Student: The target is a YlxR domain-containing protein from Bacillota: MKVKKIPQRSCIGCGTKKDKKDLIRIVRTPDGDIVLDRTGKKAGRGAYVCDDPSCIQKAFASKSLERAFDIPVSKECKDALLEELKKS

The starting nanobody, numbered sequentially like the target, is: EVQLVESGGGLVQPGGSLTLSCAASGFTDDDYEMAWYRQAPGKKRELVAYITSDGITDYMKSVKGRFTISRDNAKNSVYLQMNSLRAEDTAVYYCAARDLLTTRDYWGQGTLVTVSS

The predicted pose of the binder on its target:
Amino acid sequence: MKVKKIPQRSCIGCGTKKDKKDLIRIVRTPDGDIVLDRTGKKAGRGAYVCDDPSCIQKAFASKSLERAFDIPVSKECKDALLEELKKS
Amino acid sequence: EVQLVESGGGLVQPGGSLTLSCAASGFTDDDYEMAWYRQAPGKKRELVAYITSDGITDYMKSVKGRFTISRDNAKNSVYLQMNSLRAEDTAVYYCAARDLLTTRDYWGQGTLVTVSS
């Protein structure tokens, strides 16, 4: 019997569970870079957020990125992530 | 319920090789990421290598070309092959797993690797 499991993730801003492909991936590389990954091909540990600027801003306010990646996240990094998210 | 058990640490001479193993139990599927971290005395814990649930890998610069992370999903295990070891690689190595739905991290107790003459 075949059971197809559709991968889901929780938005780190609002907590809503969605299919992985319906969320925007944020990735931490082993060298400590934190970037958006719209392709799904960027290597690194991932965290996911709704495609909604309010969700990533909620994640910033709650320190969700720092918890997800176990490193400090600079204001410059947060500004760049927000700007990149808005381009779509 | 989720447990990670590291093994394979020890004393090795510079230029030598060592394989670390980590067995994960308590996960109900393979939808989790695995990583190795290390922490030397007086230093911050640093991410050494990681492997995604679908086998994508990356490494910190200082170990790239010397270390290889691999994963056996049938055994719920991750391995770190360490070659050409240097004194700077001396650290406690931690296995970590991330539940991809909840983003919860699980950690092993660590295994000591000492590279010394």
């Amino acid at each position: 019997m075949k059971v197809k499991k559709i991968p889901q993730r929780s938005c780190i801003g609002c907590g809503t569970k969605k299919d992985k492909k319906d969320l925007i991936r944020i990735v931490r590389t082993p060298d400590g870079d934190i970037v958006l990954d719209r392709t799904g091909k960027k290597a690194g540990r991932g965290a996911y957020v709704c495609d909604d600027p309010s969700c990533i801003q909620k994640a910033f306010a709650s320190k969700s990125l720092e918890r997800a990646f176990d490193i400090p996240v600079s204001k410059e990094c947060k500004d760049a992530l927000l700007e990149e998210l808005k381009k779509s | 319920e989720v447990q990670l058990v590291e093994s394979g640490g020890g004393l090795v001479q510079p230029g030598g090789s060592l394989t670390l193993s980590c067995a994960a139990s308590g996960f109900t599927d393979d939808d989790y990421e695995m990583a190795w971290y290390r922490q030397a005395p007086g230093k911050k814990r640093e991410l050494v290598a990681y492997i995604t649930s679908d086998g994508i890998t990356d490494y910190m610069k200082s170990v790239k070309g010397r270390f290889t992370i691999s994963r056996d999903n049938a055994k719920n295990s991750v391995y770190l092959q360490m070659n050409s070891l240097r004194a700077e690689d001396t650290a406690v190595y931690y296995c970590a797993a991330r539940d991809l739905l909840t983003t919860r991290d699980y950690w092993g107790q660590g295994t000591l690797v000492t590279v010394s003459s």

Tutor: Every structure and every effect on binding here is predicted by a model, not measured.

Student: The first candidate is D58K. The binder's Asp58, in CDR2, rests against target Pro30 and Ala43. What happens?

Tutor: It is predicted to bind worse than the starting design, which remains the incumbent. The model cannot place it reliably, but added positive charge plausibly suits this lysine- and arginine-rich target poorly.

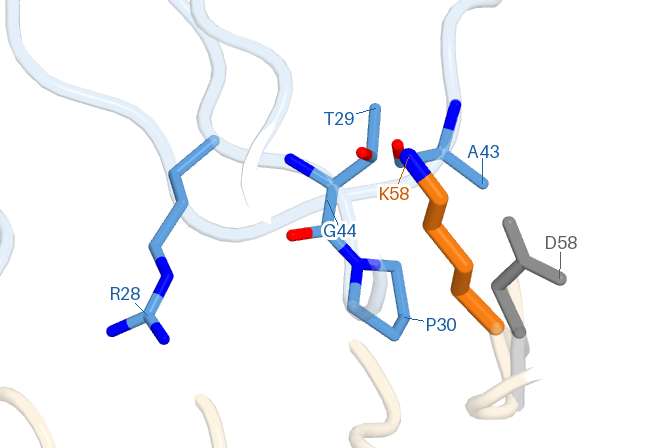
D58K is overlaid on the earlier pose, with the old side chain gray, the new one orange and target residues, including Pro30 and Ala43, blue. Dashes in these pictures mark polar contacts in a single prediction; some don't hold up in repeat predictions, and the text doesn't count them.

Student: What about T103N, in CDR3, where Thr103 has no lasting contact with the target?

Tutor: It scores above the incumbent and replaces it. Asn103 hydrogen-bonds to the backbone of target Ser10, probably anchoring the loop. The pose shifts too: binder Leu101 gains a backbone-to-backbone bond with that serine, while binder Tyr50 leaves target Pro30 and Ala43 for Arg45.

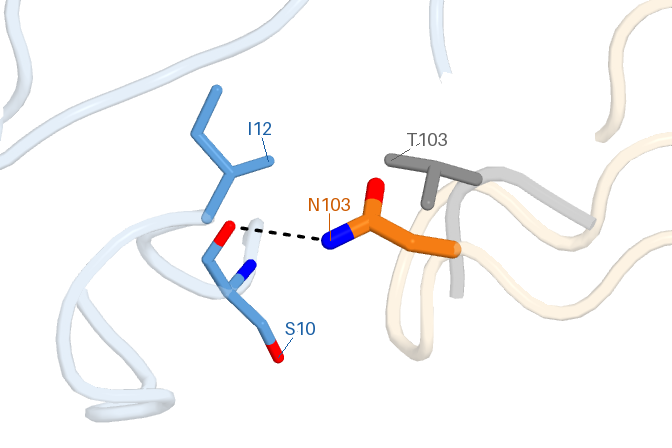
T103N is shown beside target Ser10 and Ile12.

Student: D31W replaces a CDR1 aspartate that forms a salt bridge with target Arg9. How does it fare?

Tutor: It ranks lower, and no dependable pose emerges. Tryptophan cannot supply the charge pairing, which may be the cost.

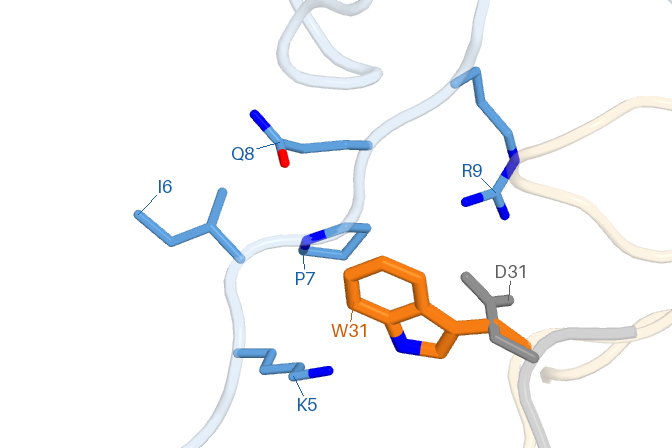
D31W appears with target residues Lys5 through Arg9.

Student: In D58F+T102N, Asp58 starts against target Pro30, and Thr102, in CDR3, only grazes target Ser10. What is the result?

Tutor: The pair scores below the incumbent. Phe58 lies against target Pro30 and Ala43, while Asn102 stays peripheral. The binder shifts, gaining some contacts but losing the salt bridge from its Glu33 to target Arg45. That may contribute, though neither swap can be singled out.

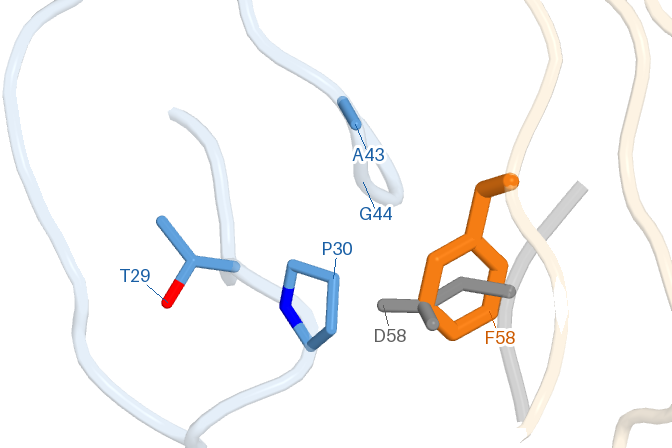
D58F is shown near target Pro30 and Ala43.

Student: And R98F? Arg98, in CDR3, touches target Ala68, hydrogen-bonds to its backbone and sits close to target Arg45.

Tutor: This candidate is predicted to bind better and becomes the incumbent. Phe98 packs against target Arg45, so the likely gain is an aromatic face where two positive charges were repelling. The pose also moves, bringing binder Leu47 onto target Arg28 and Pro30 and pairing binder Asp54 with target Lys20.

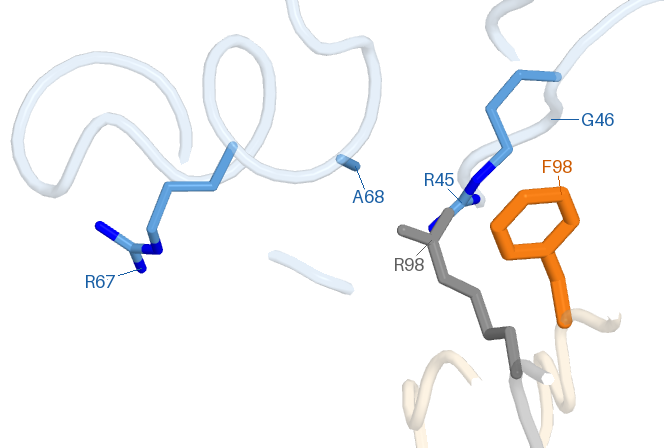
R98F is drawn with target Arg45 and Ala68.

Student: Next is F98R+L100G. Phe98 lies on target Arg45. Leu100, also in CDR3, touches target Arg9, Gly46 and Tyr48 and bonds backbone to backbone with Ser10.

Tutor: It ranks far lower. Arg98 again faces a like charge, and Gly100 keeps the backbone bond but loses the packing. Repulsion and a looser loop could both contribute.

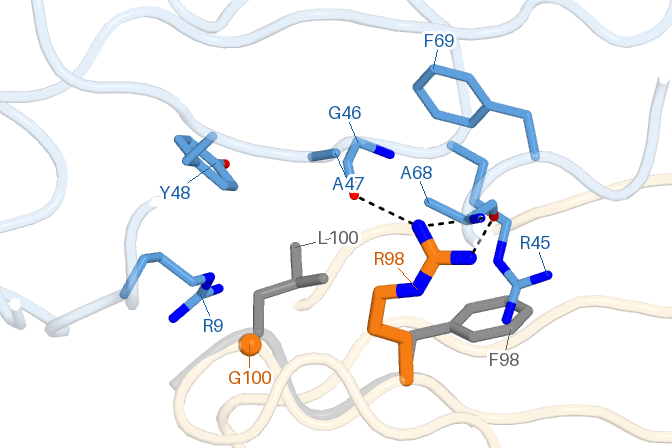
F98R+L100G appears among target Arg9, Arg45, Tyr48 and Ala68.

Student: What does T52W do? Thr52, in CDR2, sits against target Ala43.

Tutor: Predicted binding is much worse. Trp52 reaches target Arg25, Gly40 and Lys41, but the binder loses contacts elsewhere, including its Asp54 salt bridge to target Lys20. The large ring probably displaces its neighbours.

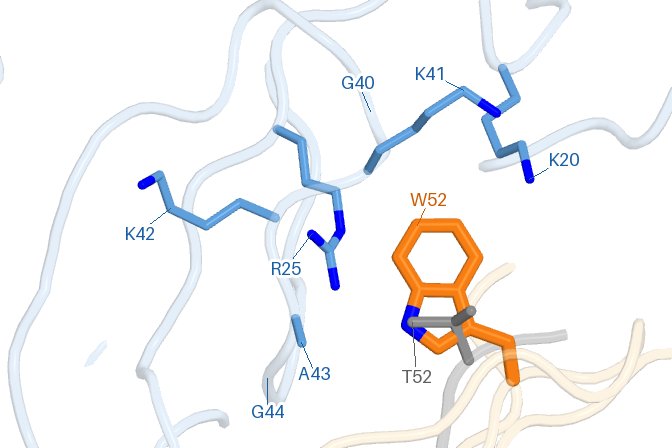
T52W is shown with target Arg25, Gly40, Lys41 and Ala43.

Student: How about I56Q, where CDR2's Ile56 leans on target Lys41?

Tutor: It scores about level, so the incumbent keeps isoleucine. Gln56 touches the same lysine, suggesting that this contact does not demand a hydrophobic side chain.

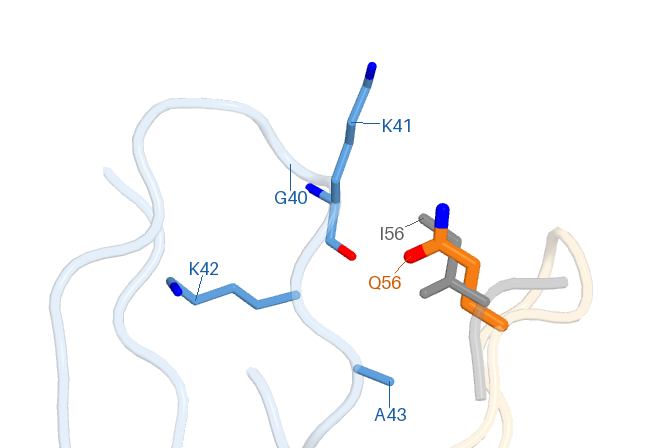
I56Q is drawn beside target Lys41 and Ala43.

Student: Y50Q changes the CDR2 tyrosine lying over target Gly44 and Arg45. Where does it rank?

Tutor: Below the incumbent. Gln50 still touches both residues and hydrogen-bonds to their backbones, and binder Glu33 gains a bond to the backbone of target Gly46. Perhaps these bonds do not repay the cost of taking an amide out of water, and nonpolar surface serves better here.

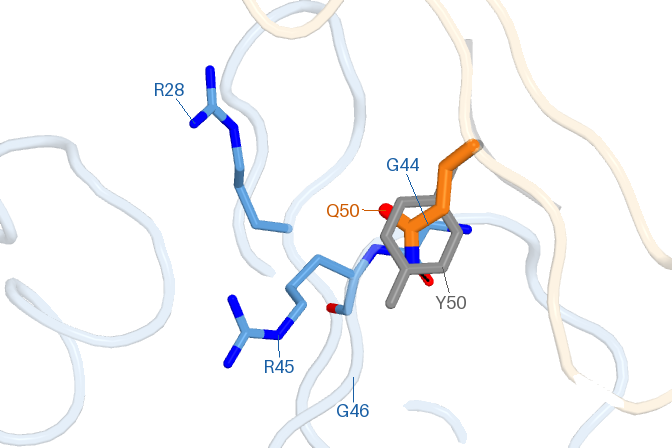
Y50Q appears with target Gly44, Arg45 and Gly46.

Student: Y50I+L101Y changes that same tyrosine along with CDR3's Leu101, which touches target Gln8, Arg9 and Lys17 and has a backbone hydrogen bond to Ser10. What follows?

Tutor: The candidate ranks higher, and both swaps carry forward. Ile50 keeps the packing on target Gly44 and Arg45, and Tyr101 lies against target Gln8 and Lys17. Binder Glu33 again bonds to target Gly46, though Y50Q shows that this is no guarantee of a gain. Compact nonpolar packing at 50 or a broad ring at 101 could help, but their shares are unknown.

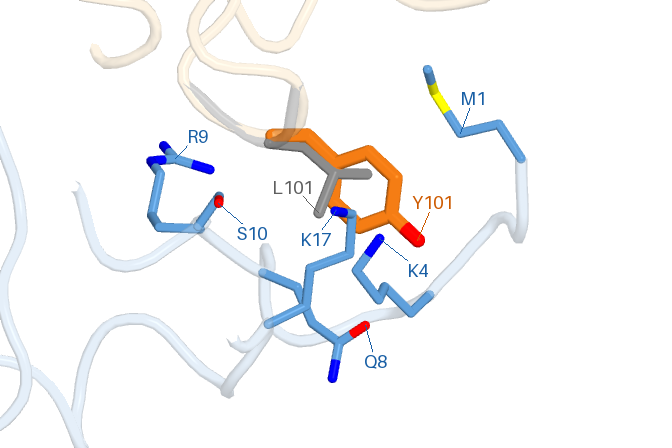
L101Y is shown near target Gln8, Ser10 and Lys17.

Student: Consider L100Q+D105Y. Leu100 now packs against target Arg9 and Tyr48, and Asp105, in CDR3, forms a salt bridge with target Arg45.

Tutor: It scores far below the incumbent. Gln100 keeps leucine's contacts and adds hydrogen bonds to target Arg9 and the Gly46 backbone. Tyr105 trades the salt bridge for contact with target Ala68, and binder Asp54 loses target Lys20. Lost charge pairing or added bulk may be responsible, even though binder Glu33 picks up target Arg45.

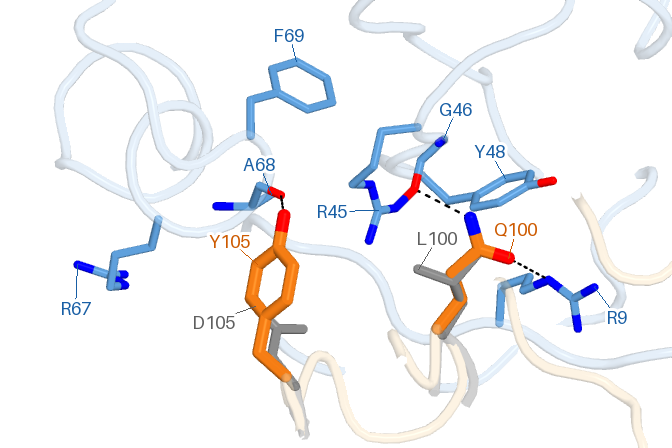
L100Q+D105Y is drawn with target Arg9, Arg45, Tyr48 and Ala68.

Student: What about L100V alone, at that same spot against target Arg9 and Tyr48?

Tutor: It is predicted to bind worse. Val100 retains both partners and the backbone bond to target Ser10, so the contacts do not explain the drop.

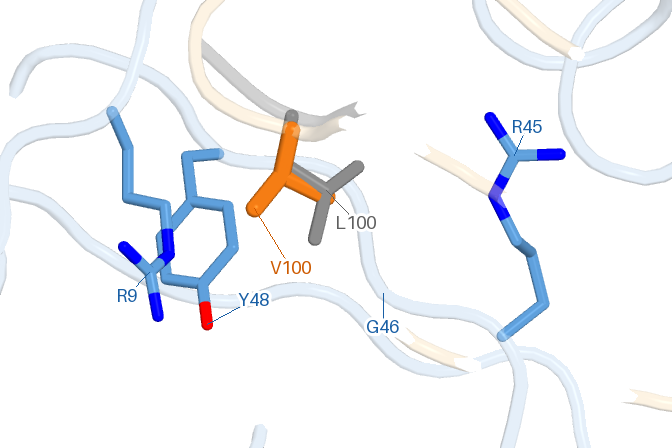
L100V appears beside target Arg9 and Tyr48.

Student: F98V+Y101I replaces two binder rings, Phe98 on target Arg45 and Tyr101 on target Gln8 and Lys17. How does it compare?

Tutor: It ranks much lower. Val98 still touches the arginine, but Ile101 has only a backbone hydrogen bond to target Ser10. Between them, binder Leu100 loses its hold on target Ser10 and Tyr48. The smaller, beta-branched side chains may seat the loop poorly, though either swap could dominate.

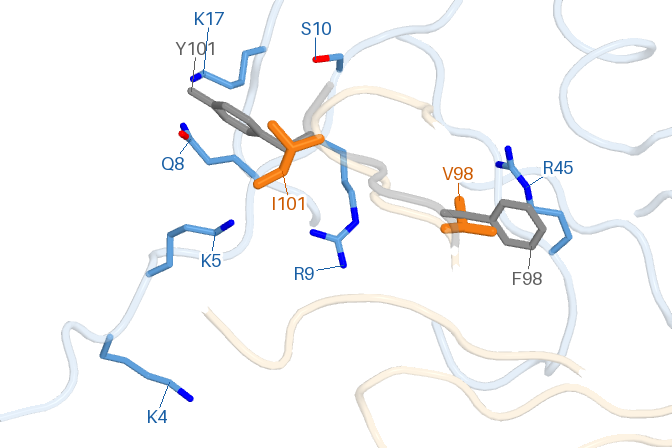
F98V+Y101I is shown with target Gln8, Ser10, Lys17 and Arg45.

Student: And E33Q+D105I? Glu33, in CDR1, pairs with target Arg25 and bonds to the Gly46 backbone, while binder Asp105 pairs with target Arg45.

Tutor: This candidate is predicted to bind far worse, with no trustworthy pose to inspect. Removing two acids that face arginines probably sacrifices too much electrostatic attraction.

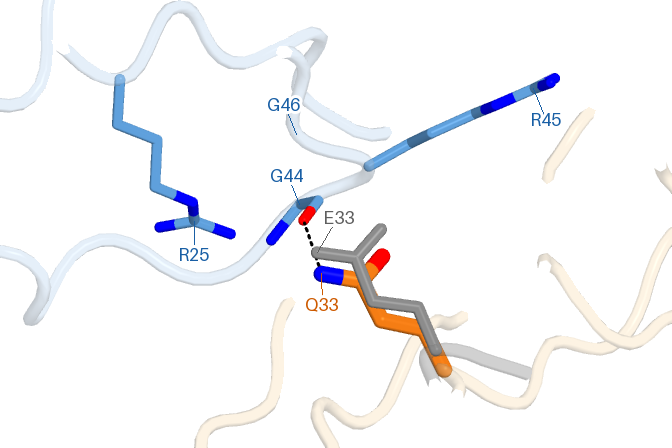
E33Q is drawn near target Arg25, Arg45 and Gly46.

Student: Next comes L100D+Y101W, changing the leucine on target Arg9 and Tyr48 and the tyrosine on target Gln8 and Lys17.

Tutor: It scores far below the incumbent. The old contacts survive, Asp100 adds a salt bridge to target Arg45, and Trp101 adds target Lys2 and a backbone bond to Ser10. Nothing there explains the loss, although partly burying a carboxylate may cost more than the bridge returns.

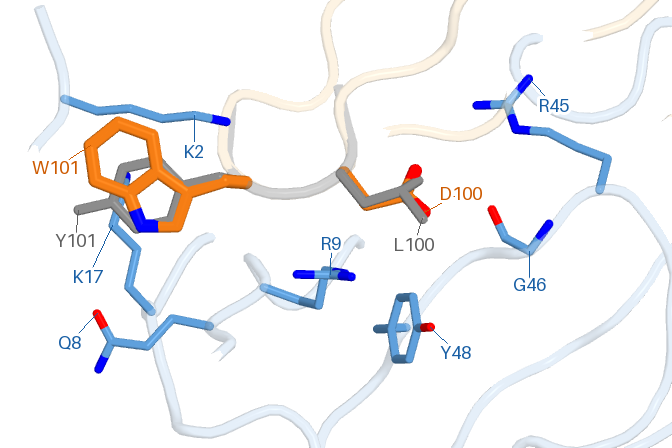
L100D+Y101W appears among target Lys2, Gln8, Arg9, Lys17, Arg45 and Tyr48.

Student: What of S53W? Ser53, in CDR2, just brushes target Arg9.

Tutor: It ranks lower. Trp53 settles against target Lys20, and binder Asp54 loses its salt bridge to that lysine, apparently a poor exchange.

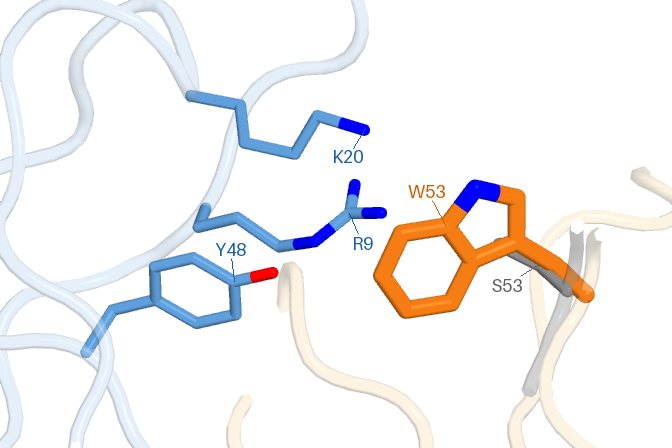
S53W is shown with target Arg9, Lys20 and Tyr48.

Student: D105S changes only the aspartate paired with target Arg45. What is predicted?

Tutor: About the same binding, so the incumbent stays. Ser105 hardly reaches the arginine, but binder Glu33 forms a salt bridge to it instead. One acid seems able to cover for the other, which E33Q+D105I does not allow.

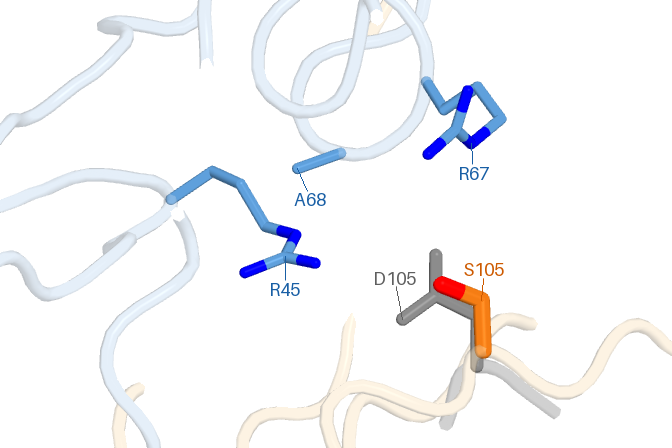
D105S is drawn beside target Arg45, Arg67 and Ala68.

Student: In D58S+Y101W, Asp58 starts on target Pro30 and Ala43, and Tyr101 on target Gln8 and Lys17. How does it score?

Tutor: Roughly even with the incumbent, and neither swap is kept. Both new residues hold the same partners, and Trp101 adds a backbone bond to target Ser10. Unless the effects cancel, tryptophan is tolerated, which points to Asp100 as the likelier problem in L100D+Y101W.

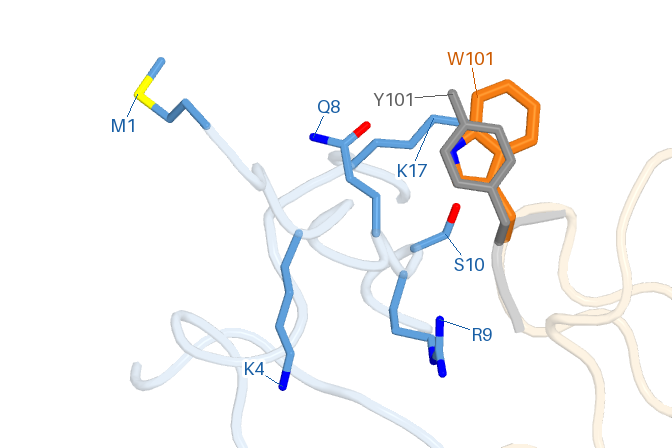
Y101W appears near target Gln8, Ser10 and Lys17.

Student: And T57F+L100N? Thr57, in CDR2, skims target Ala43, while Leu100 touches target Arg9 and Tyr48 and bonds to the Ser10 backbone.

Tutor: It is predicted to bind better and takes over as incumbent. Phe57 remains marginal. Asn100 keeps target Ser10 and Tyr48, gives up Arg9 and hydrogen-bonds to the Gly46 backbone. A short, neutral amide may fit especially well, but the swaps are not separated, and Gln100 makes that bond in a pair that ranks far lower.

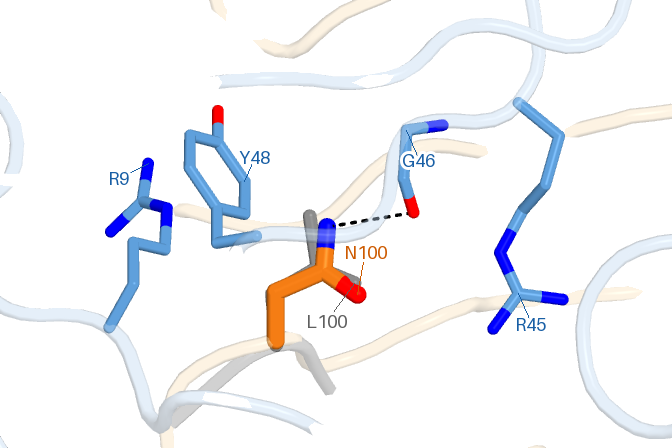
L100N is shown with target Arg9, Gly46 and Tyr48.

Student: Which design ranks highest overall?

Tutor: The one carrying Y50I+T57F+R98F+L100N+L101Y+T103N, which scores far above the start and has a confidently modelled interface: EVQLVESGGGLVQPGGSLTLSCAASGFTDDDYEMAWYRQAPGKKRELVAIITSDGIFDYMKSVKGRFTISRDNAKNSVYLQMNSLRAEDTAVYYCAAFDNYTNRDYWGQGTLVTVSS

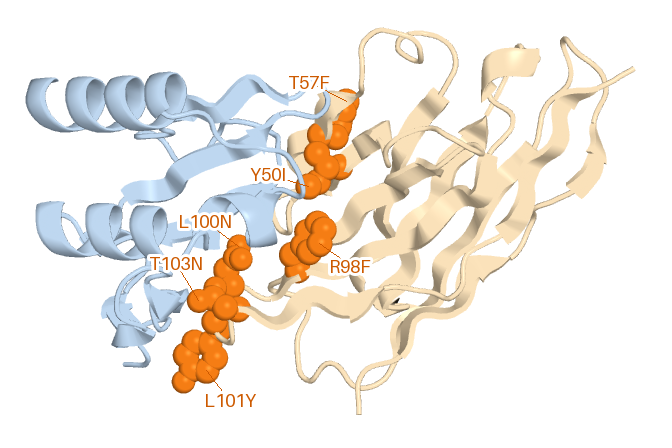
The final complex shows the target in pale blue and the binder in pale orange, with side chains changed from the start as orange spheres.

Student: So what does this target want from a binder?

Tutor: The predictions favor a CDR3 fastened to target Ser10 by hydrogen bonds from the backbone at 100 and 101 and from Asn103. They favor phenylalanine at 98 against target Arg45, and probably a ring at 101 along target Gln8 and Lys17. Position 100 is sensitive: leucine outranks valine, and the top design has asparagine reaching target Gly46.

Around that loop, they favor acids facing the target's arginines: binder Asp31 with Arg9, Glu33 with Arg25 and Asp105 with Arg45, though serine can replace Asp105 while Glu33 remains. In CDR2, position 50 seems to prefer nonpolar packing, whereas 56 also accepts glutamine. The framework contributes too, with binder Leu47 on target Arg28 and Pro30, binder Lys61 on target Asp31, and the binder's own Arg45 paired with target Asp70.

The predictions disfavor positive charge at binder positions 58 and 98, tryptophan at 31, 52 or 53, and probably an acid at 100 or the loss of both acids at 33 and 105. An added contact is not enough for a predicted gain, so weigh it against what the new side chain displaces or buries.